# Shaping a nanobody against NusB

The target is the transcription antitermination protein NusB from Ureaplasma: MKQVLSQRQKRIKLFQFIYSYIMYKVDHQRALDRAVEMFSEGLDWLPAAEYYLENQKTLVTEIQPYLKDGWIWERLPYAEQALMLAILSESKTLKTPKSIIINEAVEIIKDFCDLKSYKYINSVLDAILK

The starting binder is this nanobody (VHH): QVQLQESGGGSVQAGGSLTLSCAASGYTSSIKLMGWFRQAPGKENEGVAAIRISDGFTTYADSVKGRFTISRDNAKDTVYLRMNSLKPEDTAIYYCASYAINRSRGRLYTYWGQGTQVTVSS

A model of the two together, with the target as the first chain:
């Protein structure tokens, strides 16, 4: 059996879980099963996945005021949606310090998002996180 | 709705063995994953081992790989952590956790035991 995953690896796993859920319109009951399967490695992060599934509408409501005027959440690229939802879900469950979260969000942006979105996403996250 | 009762903790000399048990009761048919965590003084909680109920898939922390074995009694709602070749650094409070899906509520719940002390002296 391999090592316990790093926090960065688990954060990316949460991002991927949420991205797949949004992109493929995964049925909620199947998403619960997938959360258990996916986080059988990285158990300390399973609560963040559960929090997302239970609170996704609330999380969007918390983000919406910080989007640029006239922007609609549903029109944002799915990778950007998943990133913000993953970061906020981590913040609500794991209490990761804000400076660490923002630093780690940059790494996900580099790998999975349009790099031109960096300053915008960072601004939204800075405003939402404690 | 799920209760977890741990047993088997205690003190042993380095190189010794212990087996921890975690008996689940209540709505145990909802349990999908069970595992063990540990917390040493001044350290963060560490995932040690887990077993997925559906297929018996097991995972282990690198620090315990080859020394610890998680297993499940098919006839009972009980998981075991067999700990061999114990080291002083294995000294910690060991917690059992279960992860259950309640289909009618559409939710995942985490349940914890109270913990059992394992002390390994040199």
């Amino acid at each position: 059996m391999k090592q316990v995953l790093s926090q960065r690896q688990k954060r990316i796993k949460l991002f991927q879980f949420i991205y797949s859920y949004i992109m493929y319109k995964v049925d909620h009951q199947r998403a619960l099963d997938r959360a258990v399967e996916m986080f059988s490695e990285g158990l300390d992060w399973l609560p963040a996945a559960e929090y997302y599934l239970e609170n996704q509408k609330t999380l969007v409501t918390e983000i919406q005021p910080y989007l640029k005027d006239g922007w609609i959440w549903e029109r944002l690229p799915y990778a950007e949606q998943a990133l913000m939802l993953a970061i906020l879900s981590e913040s609500k469950t794991l209490k990761t310090p804000k400076s660490i979260i923002i630093n780690e969000a940059v790494e996900i942006i580099k790998d999975f998002c349009d790099l031109k979105s960096y300053k915008y996403i960072n601004s939204v996250l800075d405003a939402i996180l404690k | 709705q799920v209760q977890l009762q741990e047993s088997g903790g205690g003190s042993v000399q380095a190189g010794g063995s212990l087996t921890l048990s975690c008996a689940a009761s209540g709505y145990t048919s909802s349990i999908k994953l069970m595992g063990w965590f540990r917390q040493a003084p001044g350290k963060e909680n560490e995932g040690v081992a887990a077993i997925r109920i559906s297929d018996g898939f097991t995972t282990y922390a690198d620090s315990v790989k080859g020394r610890f074995t998680i297993s499940r009694d098919n006839a009972k709602d009980t998981v075991y952590l067999r700990m061999n070749s114990l080291k002083p650094e294995d000294t910690a409070i060991y917690y059992c956790a279960s992860y259950a899906i309640n289909r009618s509520r559409g939710r995942l719940y985490t349940y914890w035991g109270q913990g059992t002390q394992v002390t390994v002296s040199s």

The site includes a helical face of the target, where hydrophobic L32, V36, L43 and L46 lie among polar H28 and Q29 and acidic D33, E37, D44, E50 and E54. Nearby are the target's S40–G42 loop and its N-terminal tail, M1–V4. Numbering runs sequentially along each chain and follows no antibody scheme.

All structures and outcomes here are computed predictions, not measurements. Each variant is compared with its parent sequence, the best design up to that point.

## CDR2 and CDR3 on the helical face

What happens with A to Y at position 50, where the CDR2 alanine rests against target L43? The variant scores far below the parent sequence and is dropped. It has no reliable binding pose, so contacts cannot explain the loss.

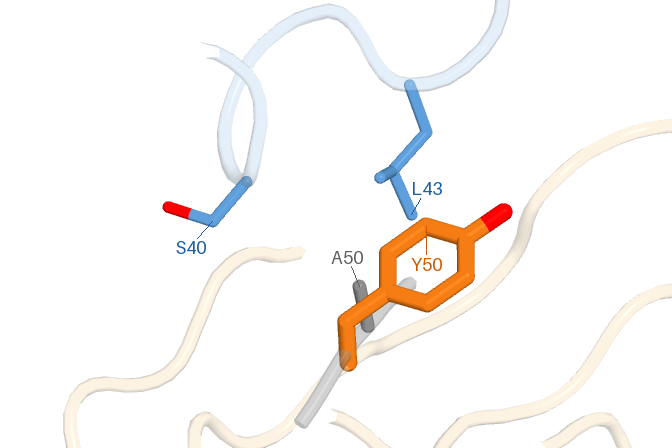
A to Y at position 50 is shown near target S40 and L43, with the old side chain gray, the new one orange and target residues blue. Throughout, dashed lines are the polar contacts of just the one model drawn; some don't hold up in repeat predictions, and the text doesn't count them.

What if A to Y at position 50 comes with G to E at 106, L to I at 108 and Y to Q at 109? In CDR3, the G106 backbone hydrogen-bonds to target H28, L108 touches target L46 and E50, and Y109 has no lasting contact. The modelled interaction gets stronger, and all four replacements carry forward. Binder Y50 meets target L43, E106 lies against target H28, and I108 adds target V36 to its partners, while Q109 stays unengaged. Isoleucine may fit the hydrophobic patch better, but no single replacement can take the credit. The effect of Y50 evidently depends on its context.

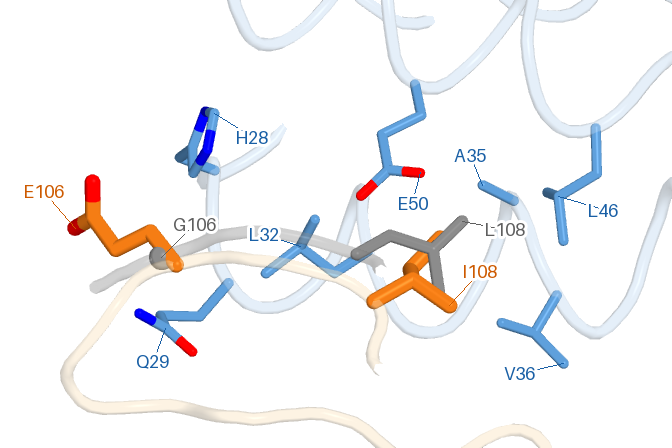
L to I at 108 and G to E at 106 appear with target H28, V36, L46 and E50.

How does the binder fare with R to N at position 52, F to R at 57, E to M at 106 and R to Y at 107? Its R52 bonds to target E37 and S40, F57 touches target E41, E106 meets target H28, and R107 grazes target L32 and E54. The set is predicted to impair binding greatly, and no dependable pose emerges. Losing the salt bridge to target E37 is one possible cause.

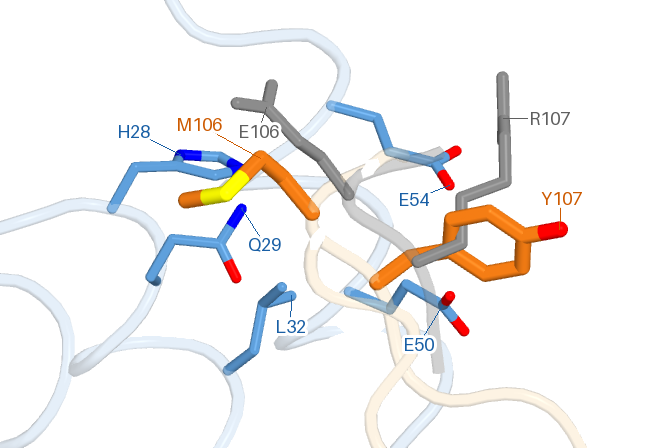
E to M at 106 and R to Y at 107 are overlaid on the parent pose near target H28, L32 and E54.

What about R to H at position 52, Y to T at 99, I to H at 101 and R to K at 107? Besides the two arginines' contacts, this involves binder Y99 on target L43 and L46, and I101 on target L32. The modelled interaction gets much weaker, with no clear placement. Charged and hydrophobic contacts are altered together, so their effects cannot be separated.

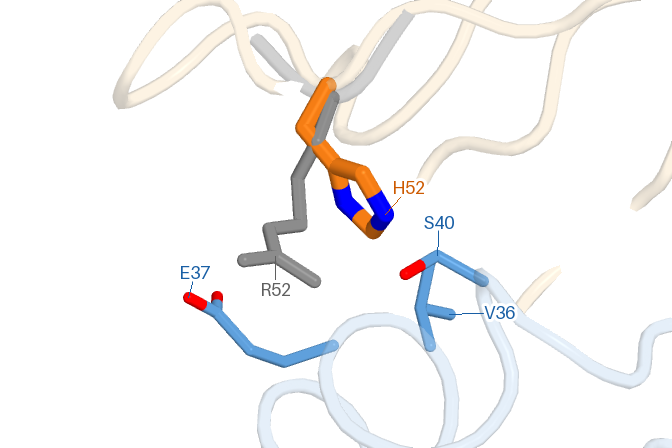
R to H at 52 is overlaid on the parent pose beside target V36, E37 and S40.

What does E to V at position 106 do alone, next to target H28? It scores far below the parent sequence and leaves the pose uncertain. Since glycine and glutamate both allow a pose, valine's branching near the backbone may distort this part of CDR3.

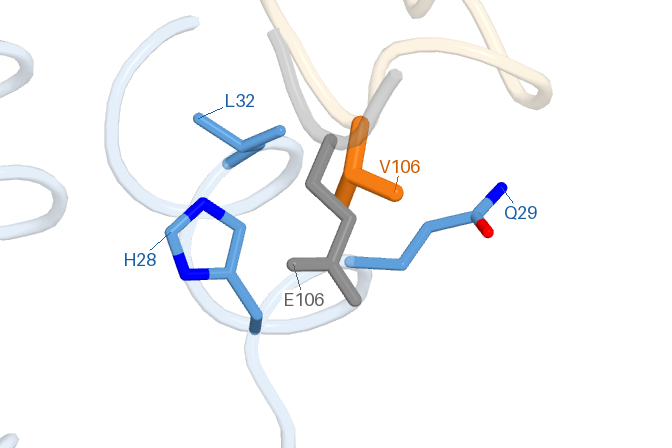
E to V at 106 is shown with target H28, Q29 and L32.

What follows from Y to F at positions 50 and 99, R to S at 103 and I to V at 108? Both tyrosines touch target L43, and I108 covers target V36, L46 and E50. Binder R103 hydrogen-bonds to target Q29 and forms a salt bridge with target D33. Predicted binding falls sharply, and the binder cannot be placed reliably. Serine is short and uncharged, making the loss of R103 a plausible, though unisolated, cause.

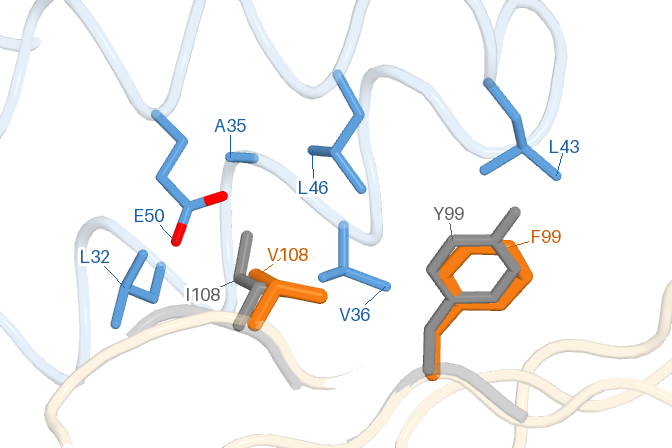
I to V at 108 and Y to F at 99 appear with target V36, L43, L46 and E50.

## The hydrophobic patch and its acidic edge

What comes of L to N at position 33, S to W at 54, Y to F at 99 and I to L at 101? In CDR1, L33 contacts target S40 and L43. Binder S54 hydrogen-bonds to target E37, Y99 meets target L43 and L46, and I101 meets target L32. The variant scores far lower and lacks a trustworthy pose. A polar group beside target L43 or a bulky ring beside target E37 could each contribute.

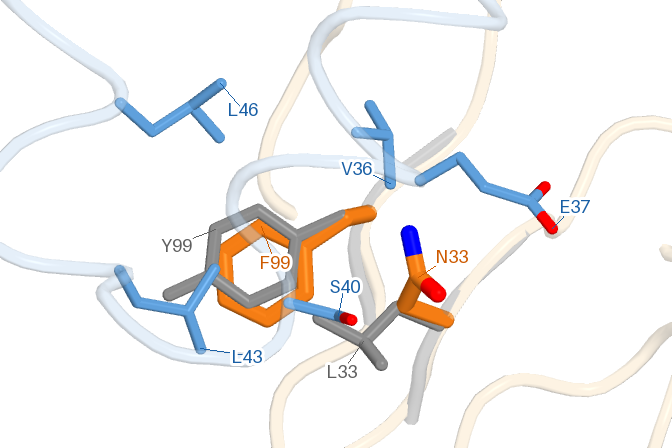
L to N at 33 and Y to F at 99 are overlaid on the parent pose near target S40, L43 and L46.

How does L to Y at position 33 fare alone, facing target S40 and L43? The modelled interaction gets far weaker, and no settled pose results. The rigid ring may be too large for the space leucine fills.

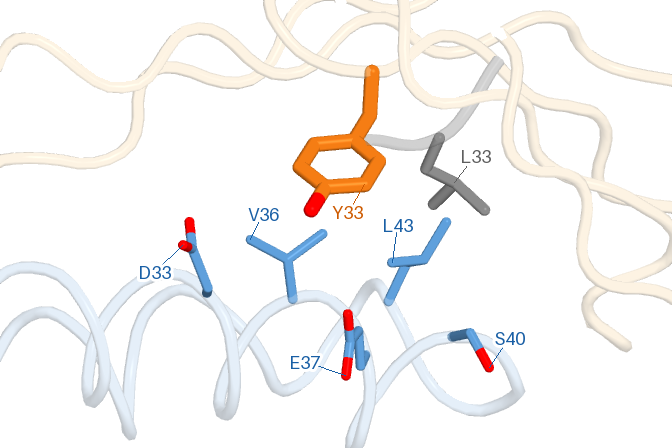
L to Y at 33 is shown with target V36, S40 and L43.

And R to Y at position 107, where arginine only brushes target L32 and E54? This replacement is predicted to impair binding severely, leaving no credible pose. Such light contacts do not explain the loss, although arginine's charge may help near the acidic surface.

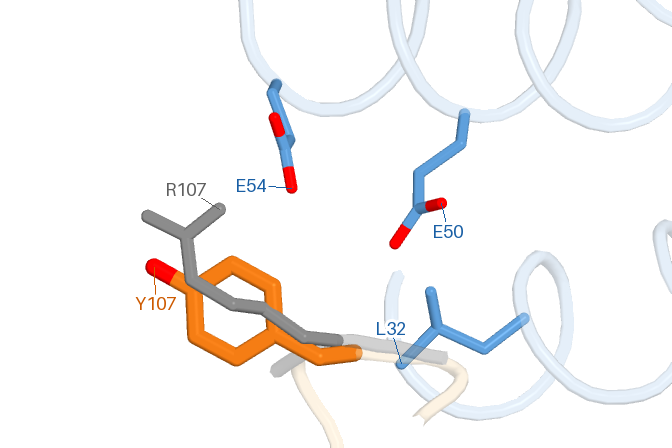
R to Y at 107 is overlaid on the parent pose beside target L32, E50 and E54.

What is the effect of Y to A at position 99, whose ring lies against target L43 and L46? The variant scores far above the parent sequence and takes its place. Alanine hardly reaches either leucine, but binder framework F37 now touches target L43 and D44, and Y50 reaches target V4. Removing the ring probably lets the surrounding surfaces settle together, outweighing some lost packing by binder R52 and R103.

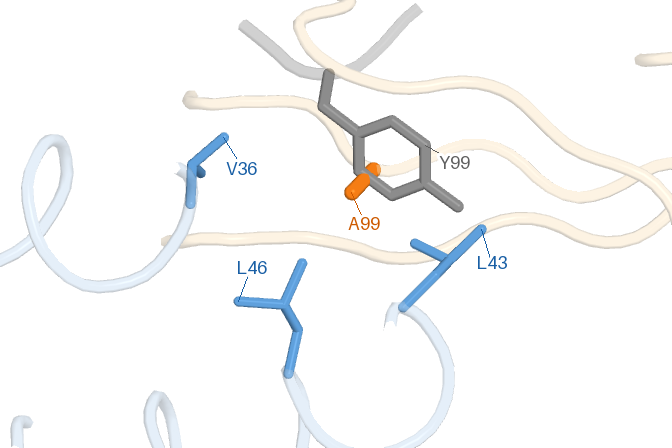
Y to A at 99 appears with target V36, L43 and L46.

## Around the target's loop and tail

What happens with T to F at position 59, a CDR2 residue touching target K2, Q3, V4 and E41? The modelled interaction gets much weaker. Phenylalanine contacts target S40 and E41 but loses the tail, and binder Y50 and F57 each lose a loop contact. The space between tail and loop seems to suit a smaller side chain.

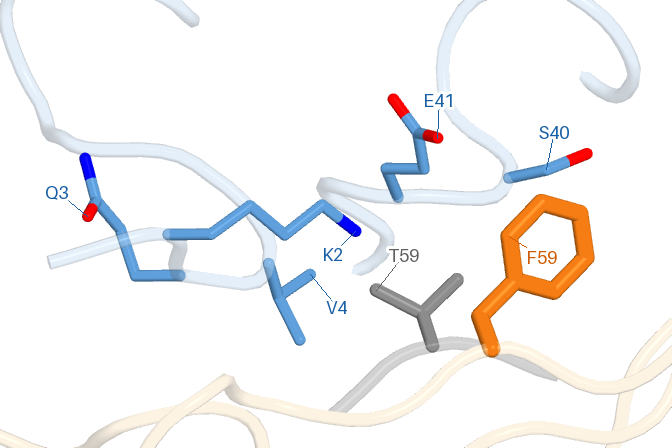
T to F at 59 is shown with target K2, Q3, V4, S40 and E41.

What does Y to F at position 50 do, where tyrosine contacts target V4, E41, G42 and L43? It scores below the parent sequence. The ring keeps only target L43, and binder R52 loses its hydrogen bond to target S40. New contacts elsewhere with target L43, D44 and L46 do not compensate. The hydroxyl may help seat the ring toward the loop and tail.

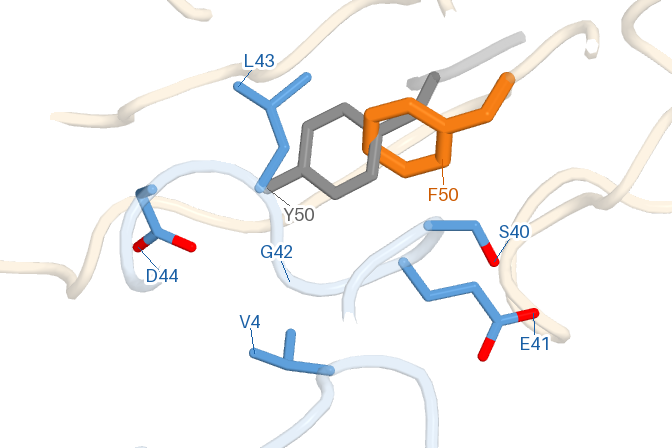
Y to F at 50 appears with target V4, E41, G42 and L43.

How about L to A at position 33, against target S40 and L43? Predicted binding is greatly impaired. Alanine scarcely reaches target L43, and the hydrogen bond from binder R52 to target S40 disappears. Together with the tyrosine result, this suggests that position 33 needs a medium-sized hydrophobic side chain.

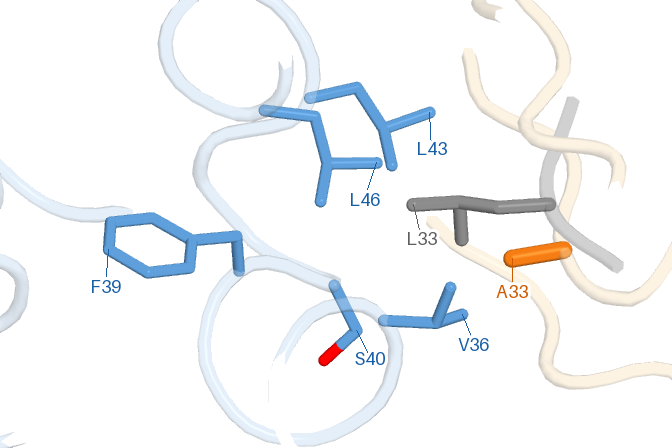
L to A at 33 is shown with target V36, S40 and L43.

What results from F to V at position 57, where the ring touches target K2 and E41? The modelled interaction gets stronger, and this becomes the parent sequence. Valine keeps the contact with target K2, and binder A61 gains one with target V4. A smaller side chain may let the tail lie better along the framework, even though binder R52 now sits near the like charge of target K2.

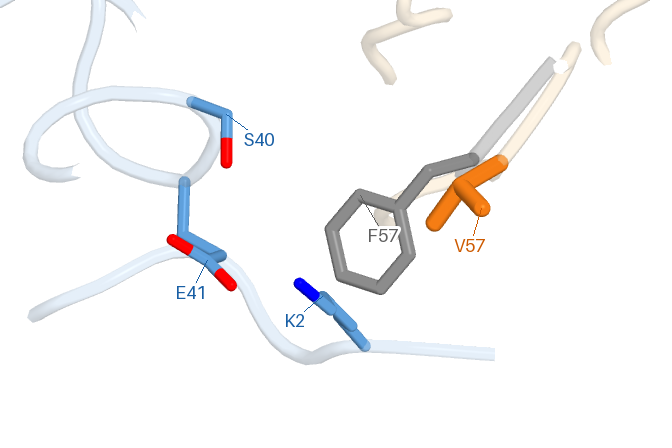
F to V at 57 appears with target K2, S40 and E41.

## The CDR3 and CDR2 flanks

What does R to W at position 107 do, now that arginine touches target E50 and forms a salt bridge with target E54? The variant scores far below the parent sequence, without a reliable pose. Both aromatic replacements here remove a positive charge, which supports an electrostatic role for arginine.

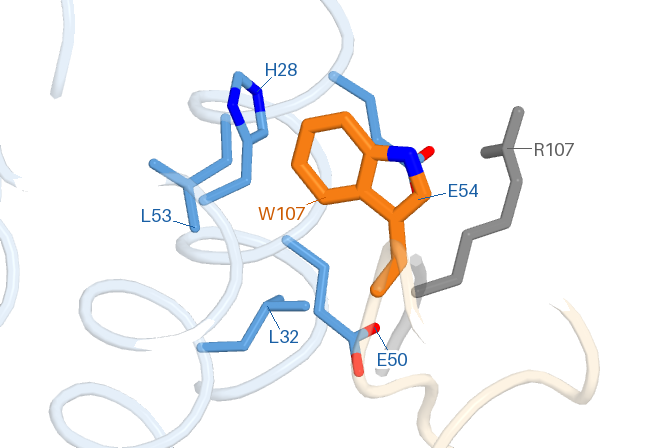
R to W at 107 is shown with target L32, E50 and E54.

What happens with Y to F at position 50, I to T at 101, I to V at 108 and T to R at 110? Binder Y50 touches target V4, E41 and L43, both isoleucines contact target L32 and V36, and T110 skims target L43, L46 and P47. The modelled interaction gets far weaker. Binder T101 hydrogen-bonds to target Q29 and D33, R110 pairs with target E50, and V108 keeps its partners. However, the pose shifts: F50 touches only target G42, binder K32 leaves target V36, and F37 leaves target L43 and D44. The new polar bonds apparently fail to repay the lost packing.

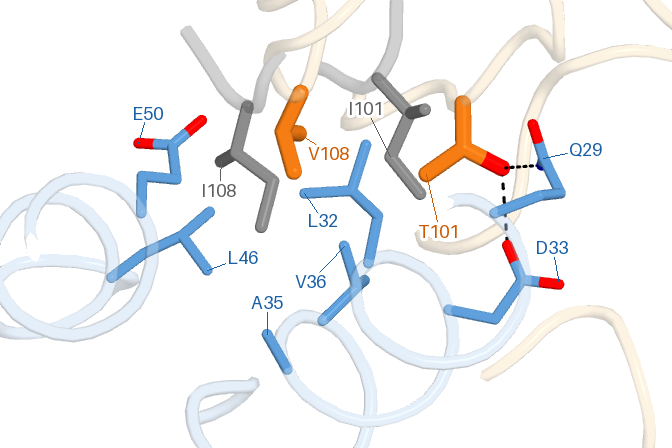
I to V at 108 and I to T at 101 appear with target Q29, L32, D33, V36 and L46.

What about T to R at position 58, whose backbone hydrogen-bonds to the backbone of target K2? Predicted binding is essentially unchanged, and the parent sequence stays. The bond persists, though binder R107 loses some packing against target E54. A backbone contact probably depends little on the side chain.

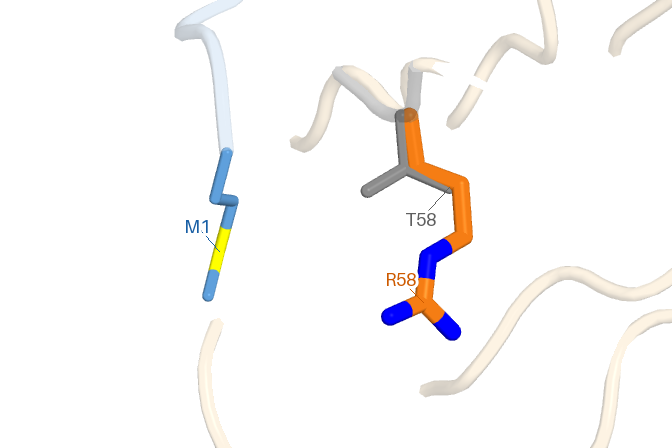
T to R at 58 is shown beside target M1.

## What the target favors

The best design carries A to Y at position 50, F to V at 57, Y to A at 99, G to E at 106, L to I at 108 and Y to Q at 109. It scores far above the start, and its interface is confidently predicted.

Its sequence is: QVQLQESGGGSVQAGGSLTLSCAASGYTSSIKLMGWFRQAPGKENEGVAYIRISDGVTTYADSVKGRFTISRDNAKDTVYLRMNSLKPEDTAIYYCASAAINRSRERIQTYWGQGTQVTVSS

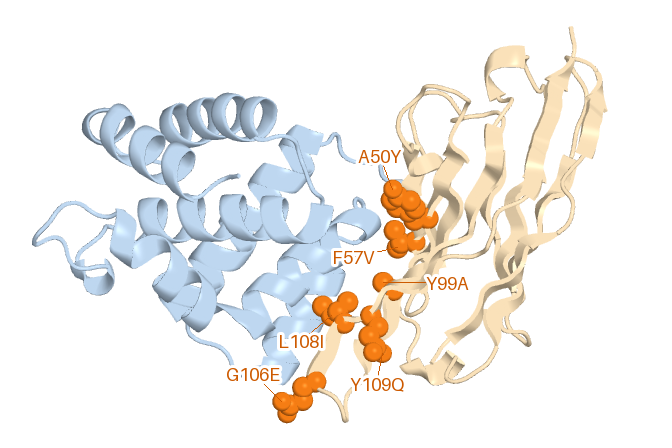
The whole complex shows the target in pale blue and the binder in pale orange, with side chains that differ from the start as orange spheres.

The predictions favor covering target L32, V36, L43 and L46 with binder L33, F37, Y50, I101 and I108. Fit matters more than bulk: they prefer leucine at 33, alanine at 99 and, in this setting, tyrosine over phenylalanine at 50.

Around that patch, the favored design pairs binder R52, R103 and R107 with target E37, D33 and E54, respectively, although only R107 is tested alone. Binder E106 rests against target H28. Along the target's tail, the predictions prefer compact V57 and T59, while binder T58 and Y60 supply backbone hydrogen bonds.

They disfavor aromatic rings at binder positions 33, 59 and 107, alanine at 33, valine at 106, and polar bonds gained at the expense of hydrophobic packing.